The target is a cupin type-2 domain-containing protein from bacteria.

Target sequence: MEKEAKSGVFGLGEKNVAYQKYFIGQSYLNSLAGGDDIDVNVANVTFEPGCRNNWHIHHDGYQILLVTGGEGWYQEAGKPARLLHAGDAVTIHEGVKHWHGATKDSWFSHVAITKGTSEWCEPVDDEAYAKLG

Starting nanobody binder, numbered sequentially: ELQLVESGGGLVQAGGSLTVSCAASGFTIRNFFMGWSRQAPGKERELVAAIYIDGDIYYADTVKGRFTISRDNAKNTLYLQMNSLKPEDTAMYYCAKRGNTADSGRVYWGQGTQVTVSG

This is the structural model for those sequences.
Amino acid sequence: MEKEAKSGVFGLGEKNVAYQKYFIGQSYLNSLAGGDDIDVNVANVTFEPGCRNNWHIHHDGYQILLVTGGEGWYQEAGKPARLLHAGDAVTIHEGVKHWHGATKDSWFSHVAITKGTSEWCEPVDDEAYAKLG
Amino acid sequence: ELQLVESGGGLVQAGGSLTVSCAASGFTIRNFFMGWSRQAPGKERELVAAIYIDGDIYYADTVKGRFTISRDNAKNTLYLQMNSLKPEDTAMYYCAKRGNTADSGRVYWGQGTQVTVSG
Repeated sequence: MEKEAKSGVFGLGEKNVAYQKYFIGQSYLNSLAGGDDIDVNVANVTFEPGCRNNWHIHHDGYQILLVTGGEGWYQEAGKPARLLHAGDAVTIHEGVKHWHGATKDSWFSHVAITKGTSEWCEPVDDEAYAKLG
Repeated sequence: ELQLVESGGGLVQAGGSLTVSCAASGFTIRNFFMGWSRQAPGKERELVAAIYIDGDIYYADTVKGRFTISRDNAKNTLYLQMNSLKPEDTAMYYCAKRGNTADSGRVYWGQGTQVTVSG
């Protein structure tokens, strides 16, 4: 119940140990759909307060984020960060360098629909992140 | 058809060494995030070692300095060399193919190979 509220209706899943090198802070991953026979992967990703992924780029595909709970940041390189709330959606096109994650004071949860491969880049700078509000 | 077949498990005395192998078919292991997880009776599955696509290596704190993950691209085989084994290392050891995005879907698991460490 409490974990479902933080992660939205799809649930928290498990601690994201396997991909933790690409995150600052603790995230959780709940695989929902995808596999060898479908060219997209669908998962619910939940971020603890302060948690965010590194800058990254999607190749040969795209990513769609559907926010299911809490407050989070989405930022493309060279643009201001955008604050997201439950119900917001973001389309991330191929080649766009971006990051997303929780605000410093809130859990954040979204469904990610991802096609293609990811290129992981640098961590989001602590000082820059702290300035976001 | 994608397959992962683990082998090399067995009974070993504490302090001993053992290598487990994972033969892969249907894909090229070099192109994927590959790892070893283990599950002891009554415990959750734990990632113990992994090789990322960029070549970086992860080890769980409980096995650092004792376990070595490697791969042989010519044989399309992943290895886990386990040294200084302890009774706590007793578990079913699973090979896994993982996606290359942090929000990827399913982990593809092998059938597992049992490692039993006796005092």

All structures and binding changes here are computed predictions, not measurements.

Problem: The first trial mutates T to D at position 101, in the binder's CDR3 loop, where threonine rests against target T114, T117 and S118. True or false: this is predicted to favor binding.

Solution: True, and this variant becomes the current lead. D101 still touches T114 and hydrogen-bonds to S118, while binder N100 gains a hydrogen bond to target Y22. A carboxylate probably suits this hydroxyl-rich patch.

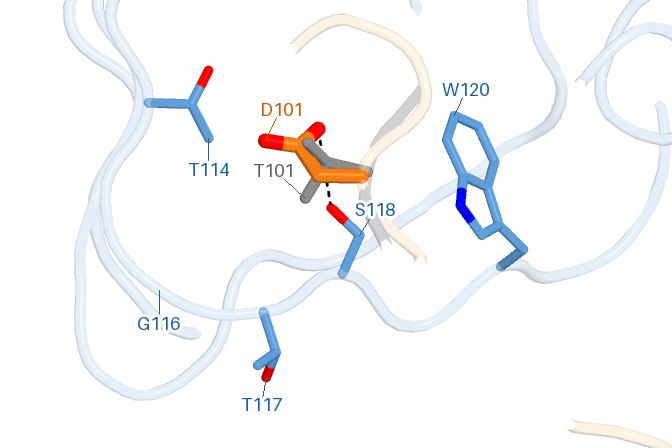
T to D at position 101, with the old side chain gray, the new orange, and target residues, including T114 and S118, blue. In every panel, a dashed line is a polar contact in that particular model; a bond that most other predictions lack is treated as absent in the text.

Problem: Binder I53, in CDR2, makes no lasting target contact. Which way does I to P at position 53 shift predicted affinity?

Solution: Downward, so isoleucine stays. Proline makes no lasting contact either, and binder N100 loses its bond to target Y22. Proline may reshape the loop, but local contacts offer no explanation.

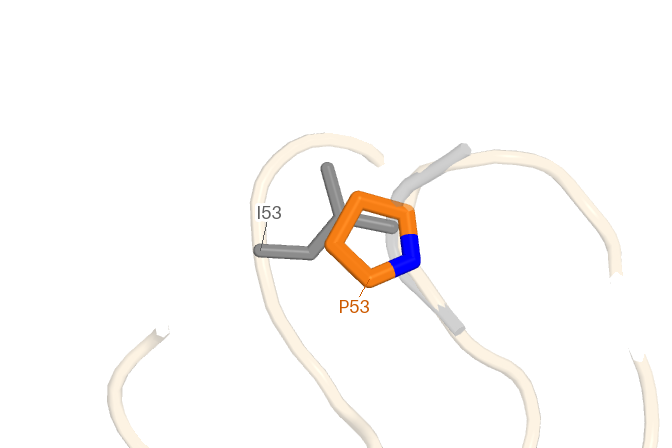
I to P at position 53, with no target residue close enough to draw.

Problem: In CDR3, binder G105 grazes target L29 and S31. Does G to M at position 105 tighten or loosen the modelled complex?

Solution: It loosens it greatly, and no reliable binding arrangement emerges. There may be no room for methionine, or the loop may need glycine's flexibility.

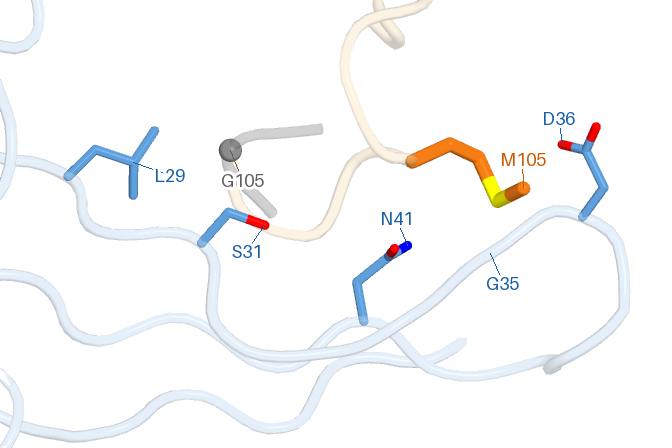
G to M at position 105, overlaid on the earlier pose near target L29 and S31.

Problem: Binder R106, in CDR3, hydrogen-bonds to the target's G34 backbone and lies against G34, G35 and N41. After R to L at position 106, does predicted binding go down?

Solution: No, it stays about level, and the current lead stands. Leucine only brushes target S31, G34, G35 and N41, while binder R98 gains contact with target Y19. Arginine's bond appears dispensable.

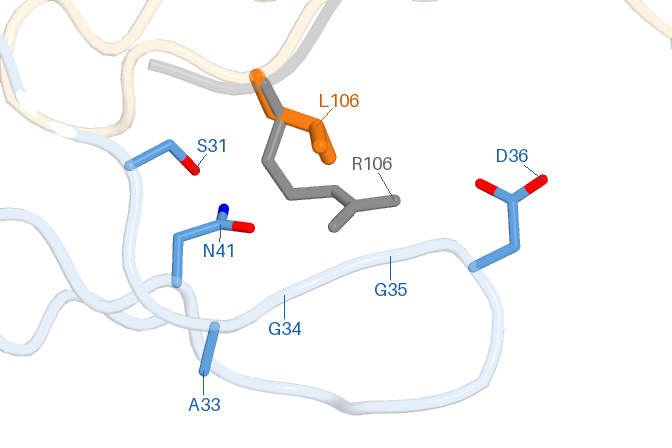
R to L at position 106, beside target G34, G35 and N41.

Problem: The same arginine, bonded to target G34, undergoes another mutation. True or false: R to P at position 106 is predicted to favor binding.

Solution: False; predicted binding is far weaker, and the binder cannot be confidently placed. Since leucine is tolerated, proline's backbone constraint is a likelier cause than the lost charge.

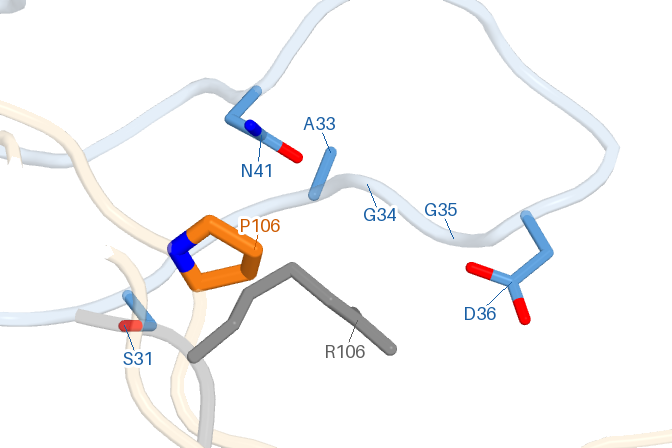
R to P at position 106, beside target G34, G35 and N41.

Problem: In CDR3, binder D103 touches target V45 and A112 and hydrogen-bonds to Q63. Predict how D to E at position 103 shifts affinity.

Solution: Upward; computed affinity rises, and E103 joins D101 in the current lead. Glutamate keeps the V45 and Q63 contacts and adds hydrogen bonds to target H56 and H100, probably because its extra carbon extends its reach. Binder R98 also gains contact with target Y19, and binder A102 a backbone hydrogen bond to target N16.

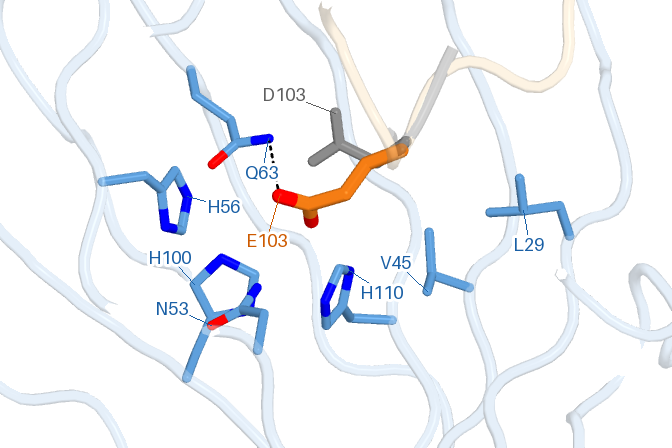
D to E at position 103, among target V45, H56, Q63 and H100.

Problem: Binder R98, in CDR3, leans on target A18 and Y19. Does R to N at position 98 tighten or loosen the modelled complex?

Solution: It loosens it greatly. Asparagine keeps only Y19, binder N100 loses its bonds to target S118 and W120, and binder D101 no longer nestles against target T114. The long arginine may brace the whole loop.

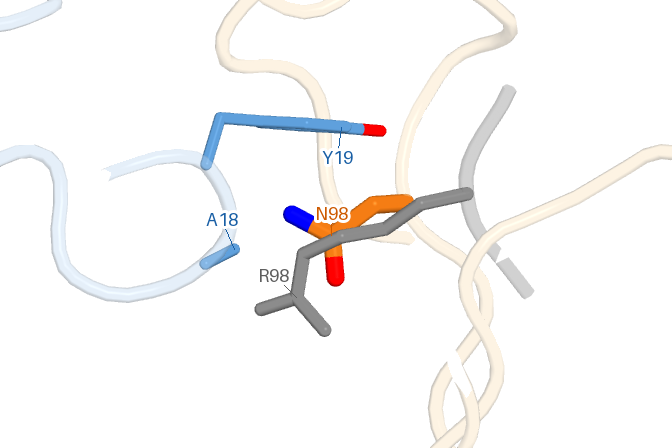
R to N at position 98, beside target A18 and Y19.

Problem: The backbone of binder G99, in CDR3, hydrogen-bonds to target Y19. After G to S at position 99, does predicted binding fall?

Solution: No, it holds roughly steady, and glycine is retained. The bond survives, plausibly because it needs no side chain. Binder E103 adds a hydrogen bond to target N53 without evident benefit.

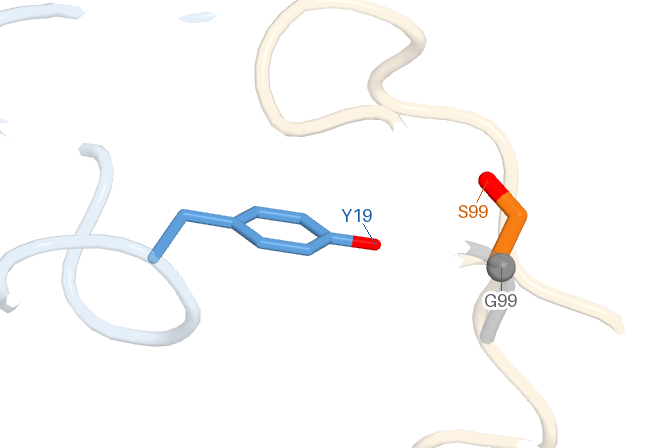
G to S at position 99, beside target Y19.

Problem: In CDR2, binder D54 forms a salt bridge with target K21. True or false: D to M at position 54 is predicted to favor binding.

Solution: False; it strongly disfavors predicted binding. Methionine finds no stable partner. Being uncharged, it cannot pair with lysine, which suggests that the salt bridge matters.

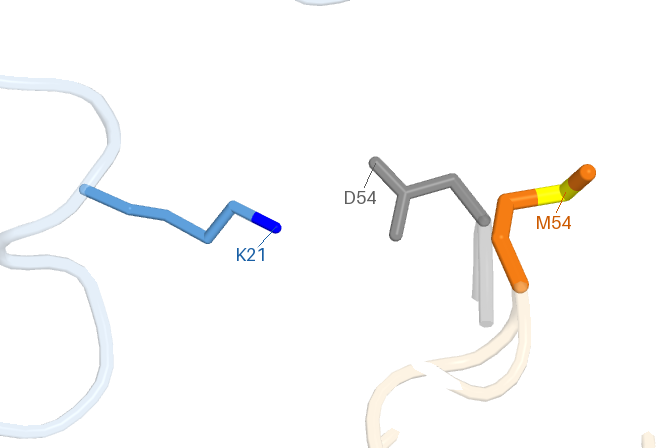
D to M at position 54, beside target K21.

Problem: Binder A102, in CDR3, sits against target Y19, F23 and W120, with its backbone bonded to N16. Which way does A to S at position 102 shift predicted affinity?

Solution: Sharply downward, leaving the binder's placement uncertain. A hydroxyl is probably costly to bury among aromatic rings that suit alanine's methyl group.

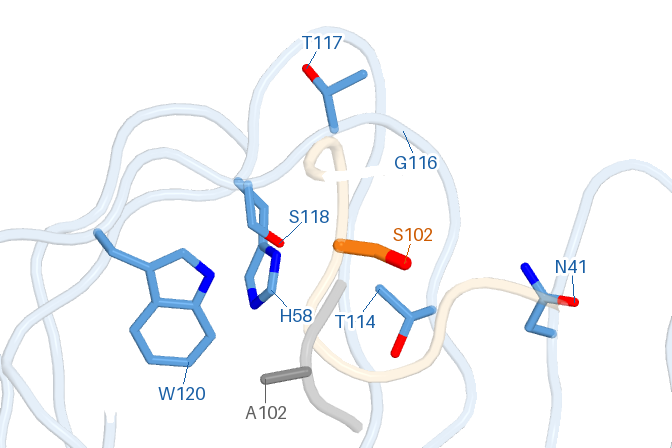
A to S at position 102, overlaid on the earlier pose near target T114, S118 and W120.

Problem: Binder R106 now touches target G34 and G35 and hydrogen-bonds to N41 and the G34 backbone. Does R to N at position 106 tighten or loosen the modelled complex?

Solution: Neither appreciably, so arginine stays. Asparagine keeps only the N41 bond, and binder E103 trades its bond to target H56 for one to N53. Again, arginine's length and charge seem unnecessary.

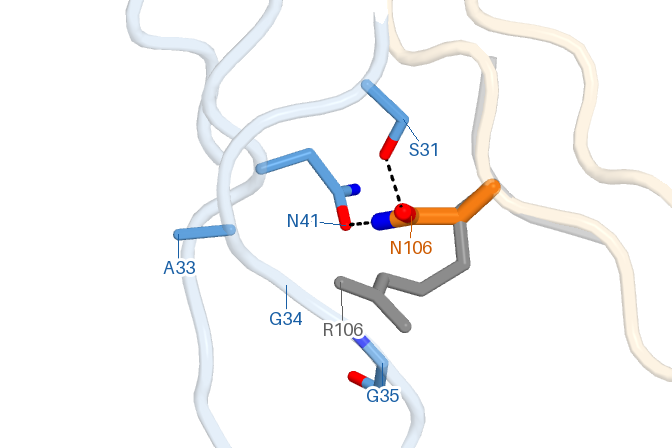
R to N at position 106, beside target G34, G35 and N41.

Problem: In the current lead, binder D101 touches and hydrogen-bonds to target T114. After D to R at position 101, does predicted binding go down?

Solution: Yes, steeply, and the model settles on no dependable complex. Arginine both reverses the charge and adds bulk, and either could be responsible.

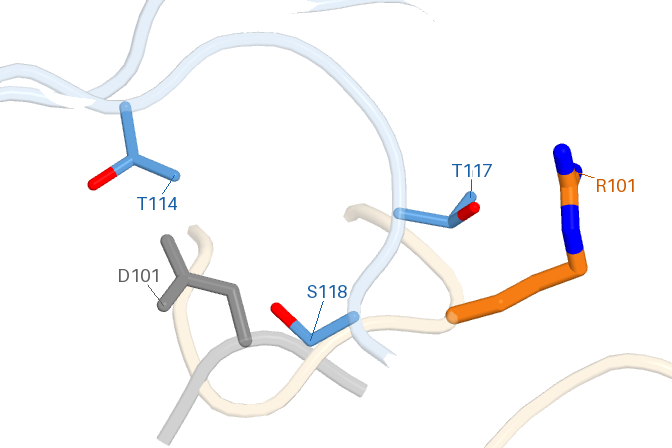
D to R at position 101, overlaid on the earlier pose near target T114, T117 and S118.

Problem: An aromatic ring replaces that same aspartate beside target T114. True or false: D to Y at position 101 is predicted to favor binding.

Solution: False; expected binding drops greatly, with no trustworthy arrangement to inspect. Tyrosine is neutral, so the drop requires no positive charge. Bulk and the missing carboxylate may both contribute.

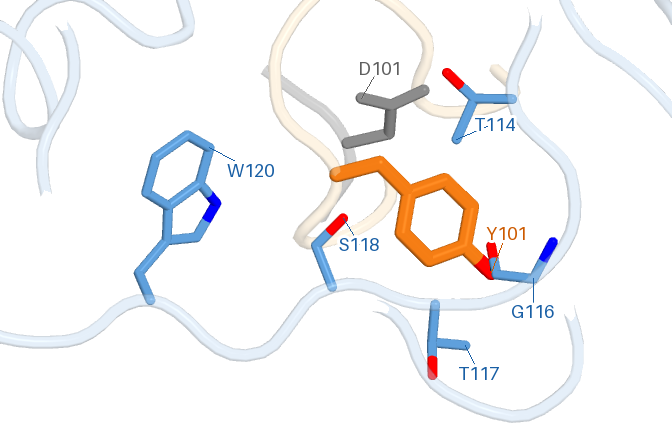
D to Y at position 101, near target T114, S118 and W120.

Problem: Binder E103 touches target V45 and hydrogen-bonds to H56, Q63 and H100. Predict how E to V at position 103 shifts affinity.

Solution: Downward; computed affinity falls a long way, and the binding geometry becomes uncertain. Valine's short, nonpolar side chain cannot make those hydrogen bonds, which likely explains the loss.

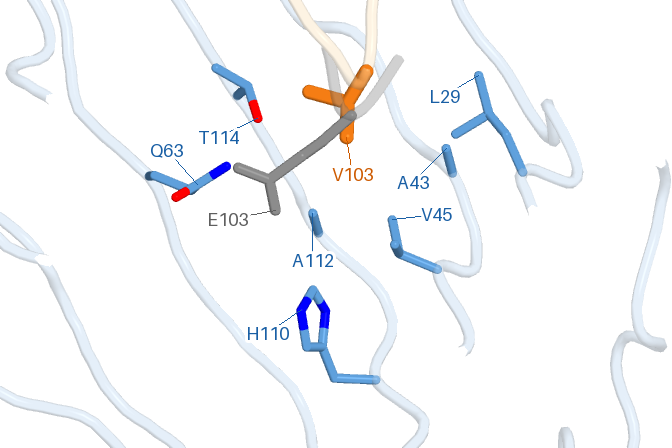
E to V at position 103, near target V45, Q63 and A112.

Problem: D to N at position 101 turns the binder carboxylate bonded to target T114 into an amide. Does this tighten or loosen the modelled complex?

Solution: It loosens it, though less than arginine or tyrosine does. Asparagine touches T114 without the hydrogen bond, binder R98 loses target Y19, and binder E103 loses target H56. With size nearly unchanged, the carboxylate itself appears to matter.

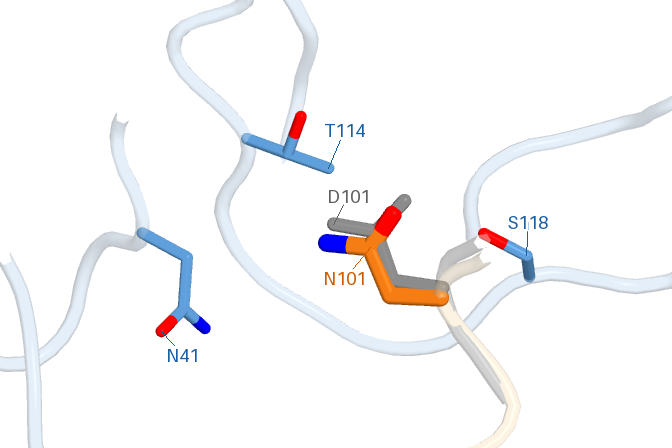
D to N at position 101, near target N41, T114 and S118.

Problem: A small polar residue replaces the binder glutamate bonded to target H56, Q63 and H100. After E to S at position 103, does predicted binding fall?

Solution: Yes, by a wide margin, and the binder has no convincing placement. Polarity alone seems insufficient, as serine lacks glutamate's reach and charge.

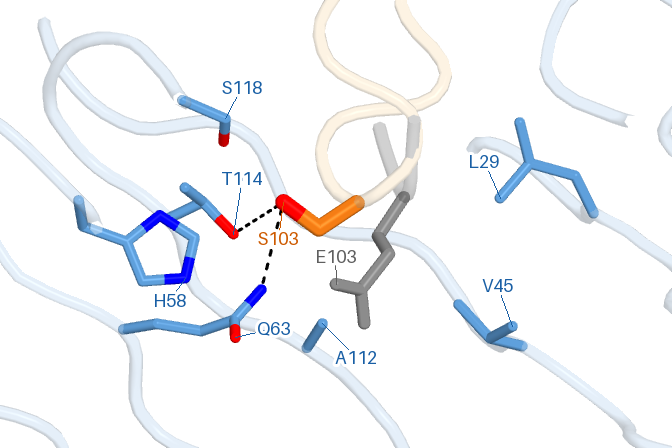
E to S at position 103, near target V45, H58 and Q63.

Problem: In CDR3, binder N100 hydrogen-bonds to the target's S118 backbone, and through its own backbone to W120. True or false: N to L at position 100 is predicted to favor binding.

Solution: False; predicted binding is much weaker, and the new contacts cannot be reliably read. Leucine has no amide to bond with S118, so the loop may lose an anchor.

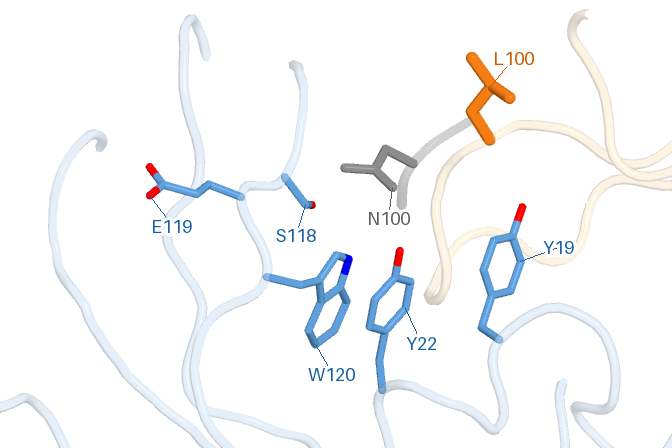
N to L at position 100, near target Y22, S118 and W120.

The best design overall carries T to D at position 101 and D to E at position 103. Its predicted binding is far better than the starting binder's, with moderate confidence in the modelled interface.

Final sequence: ELQLVESGGGLVQAGGSLTVSCAASGFTIRNFFMGWSRQAPGKERELVAAIYIDGDIYYADTVKGRFTISRDNAKNTLYLQMNSLKPEDTAMYYCAKRGNDAESGRVYWGQGTQVTVSG

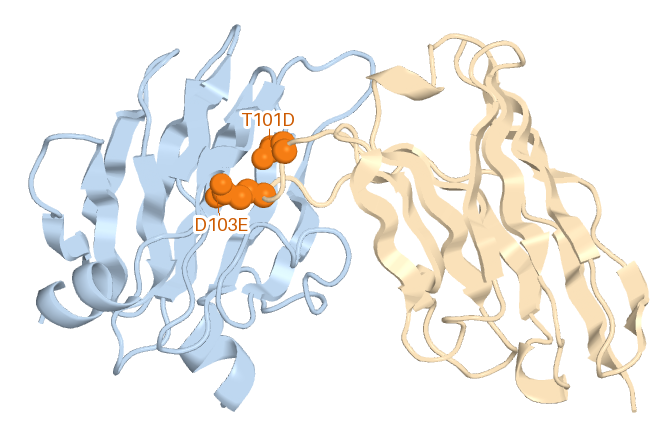
The final complex, with the target pale blue, the binder pale orange, and binder D101 and E103 as orange spheres.

The predictions favor a binder anchored through CDR3. They prefer glutamate at 103, reaching target H56, Q63 and H100, and the compact carboxylate of aspartate at 101, beside target T114. They also favor keeping small, nonpolar A102 against the target's aromatic rings, the N100 amide bonded to target S118, and long R98 along target A18 and Y19. In CDR2, acidic D54 is favored opposite target K21.

Binder position 99 tolerates serine, and 106 tolerates leucine or asparagine. The predictions argue against proline at 53 or 106, methionine in place of G105, bulky or neutral replacements for D101, a hydroxyl at 102, and short, uncharged residues at 103.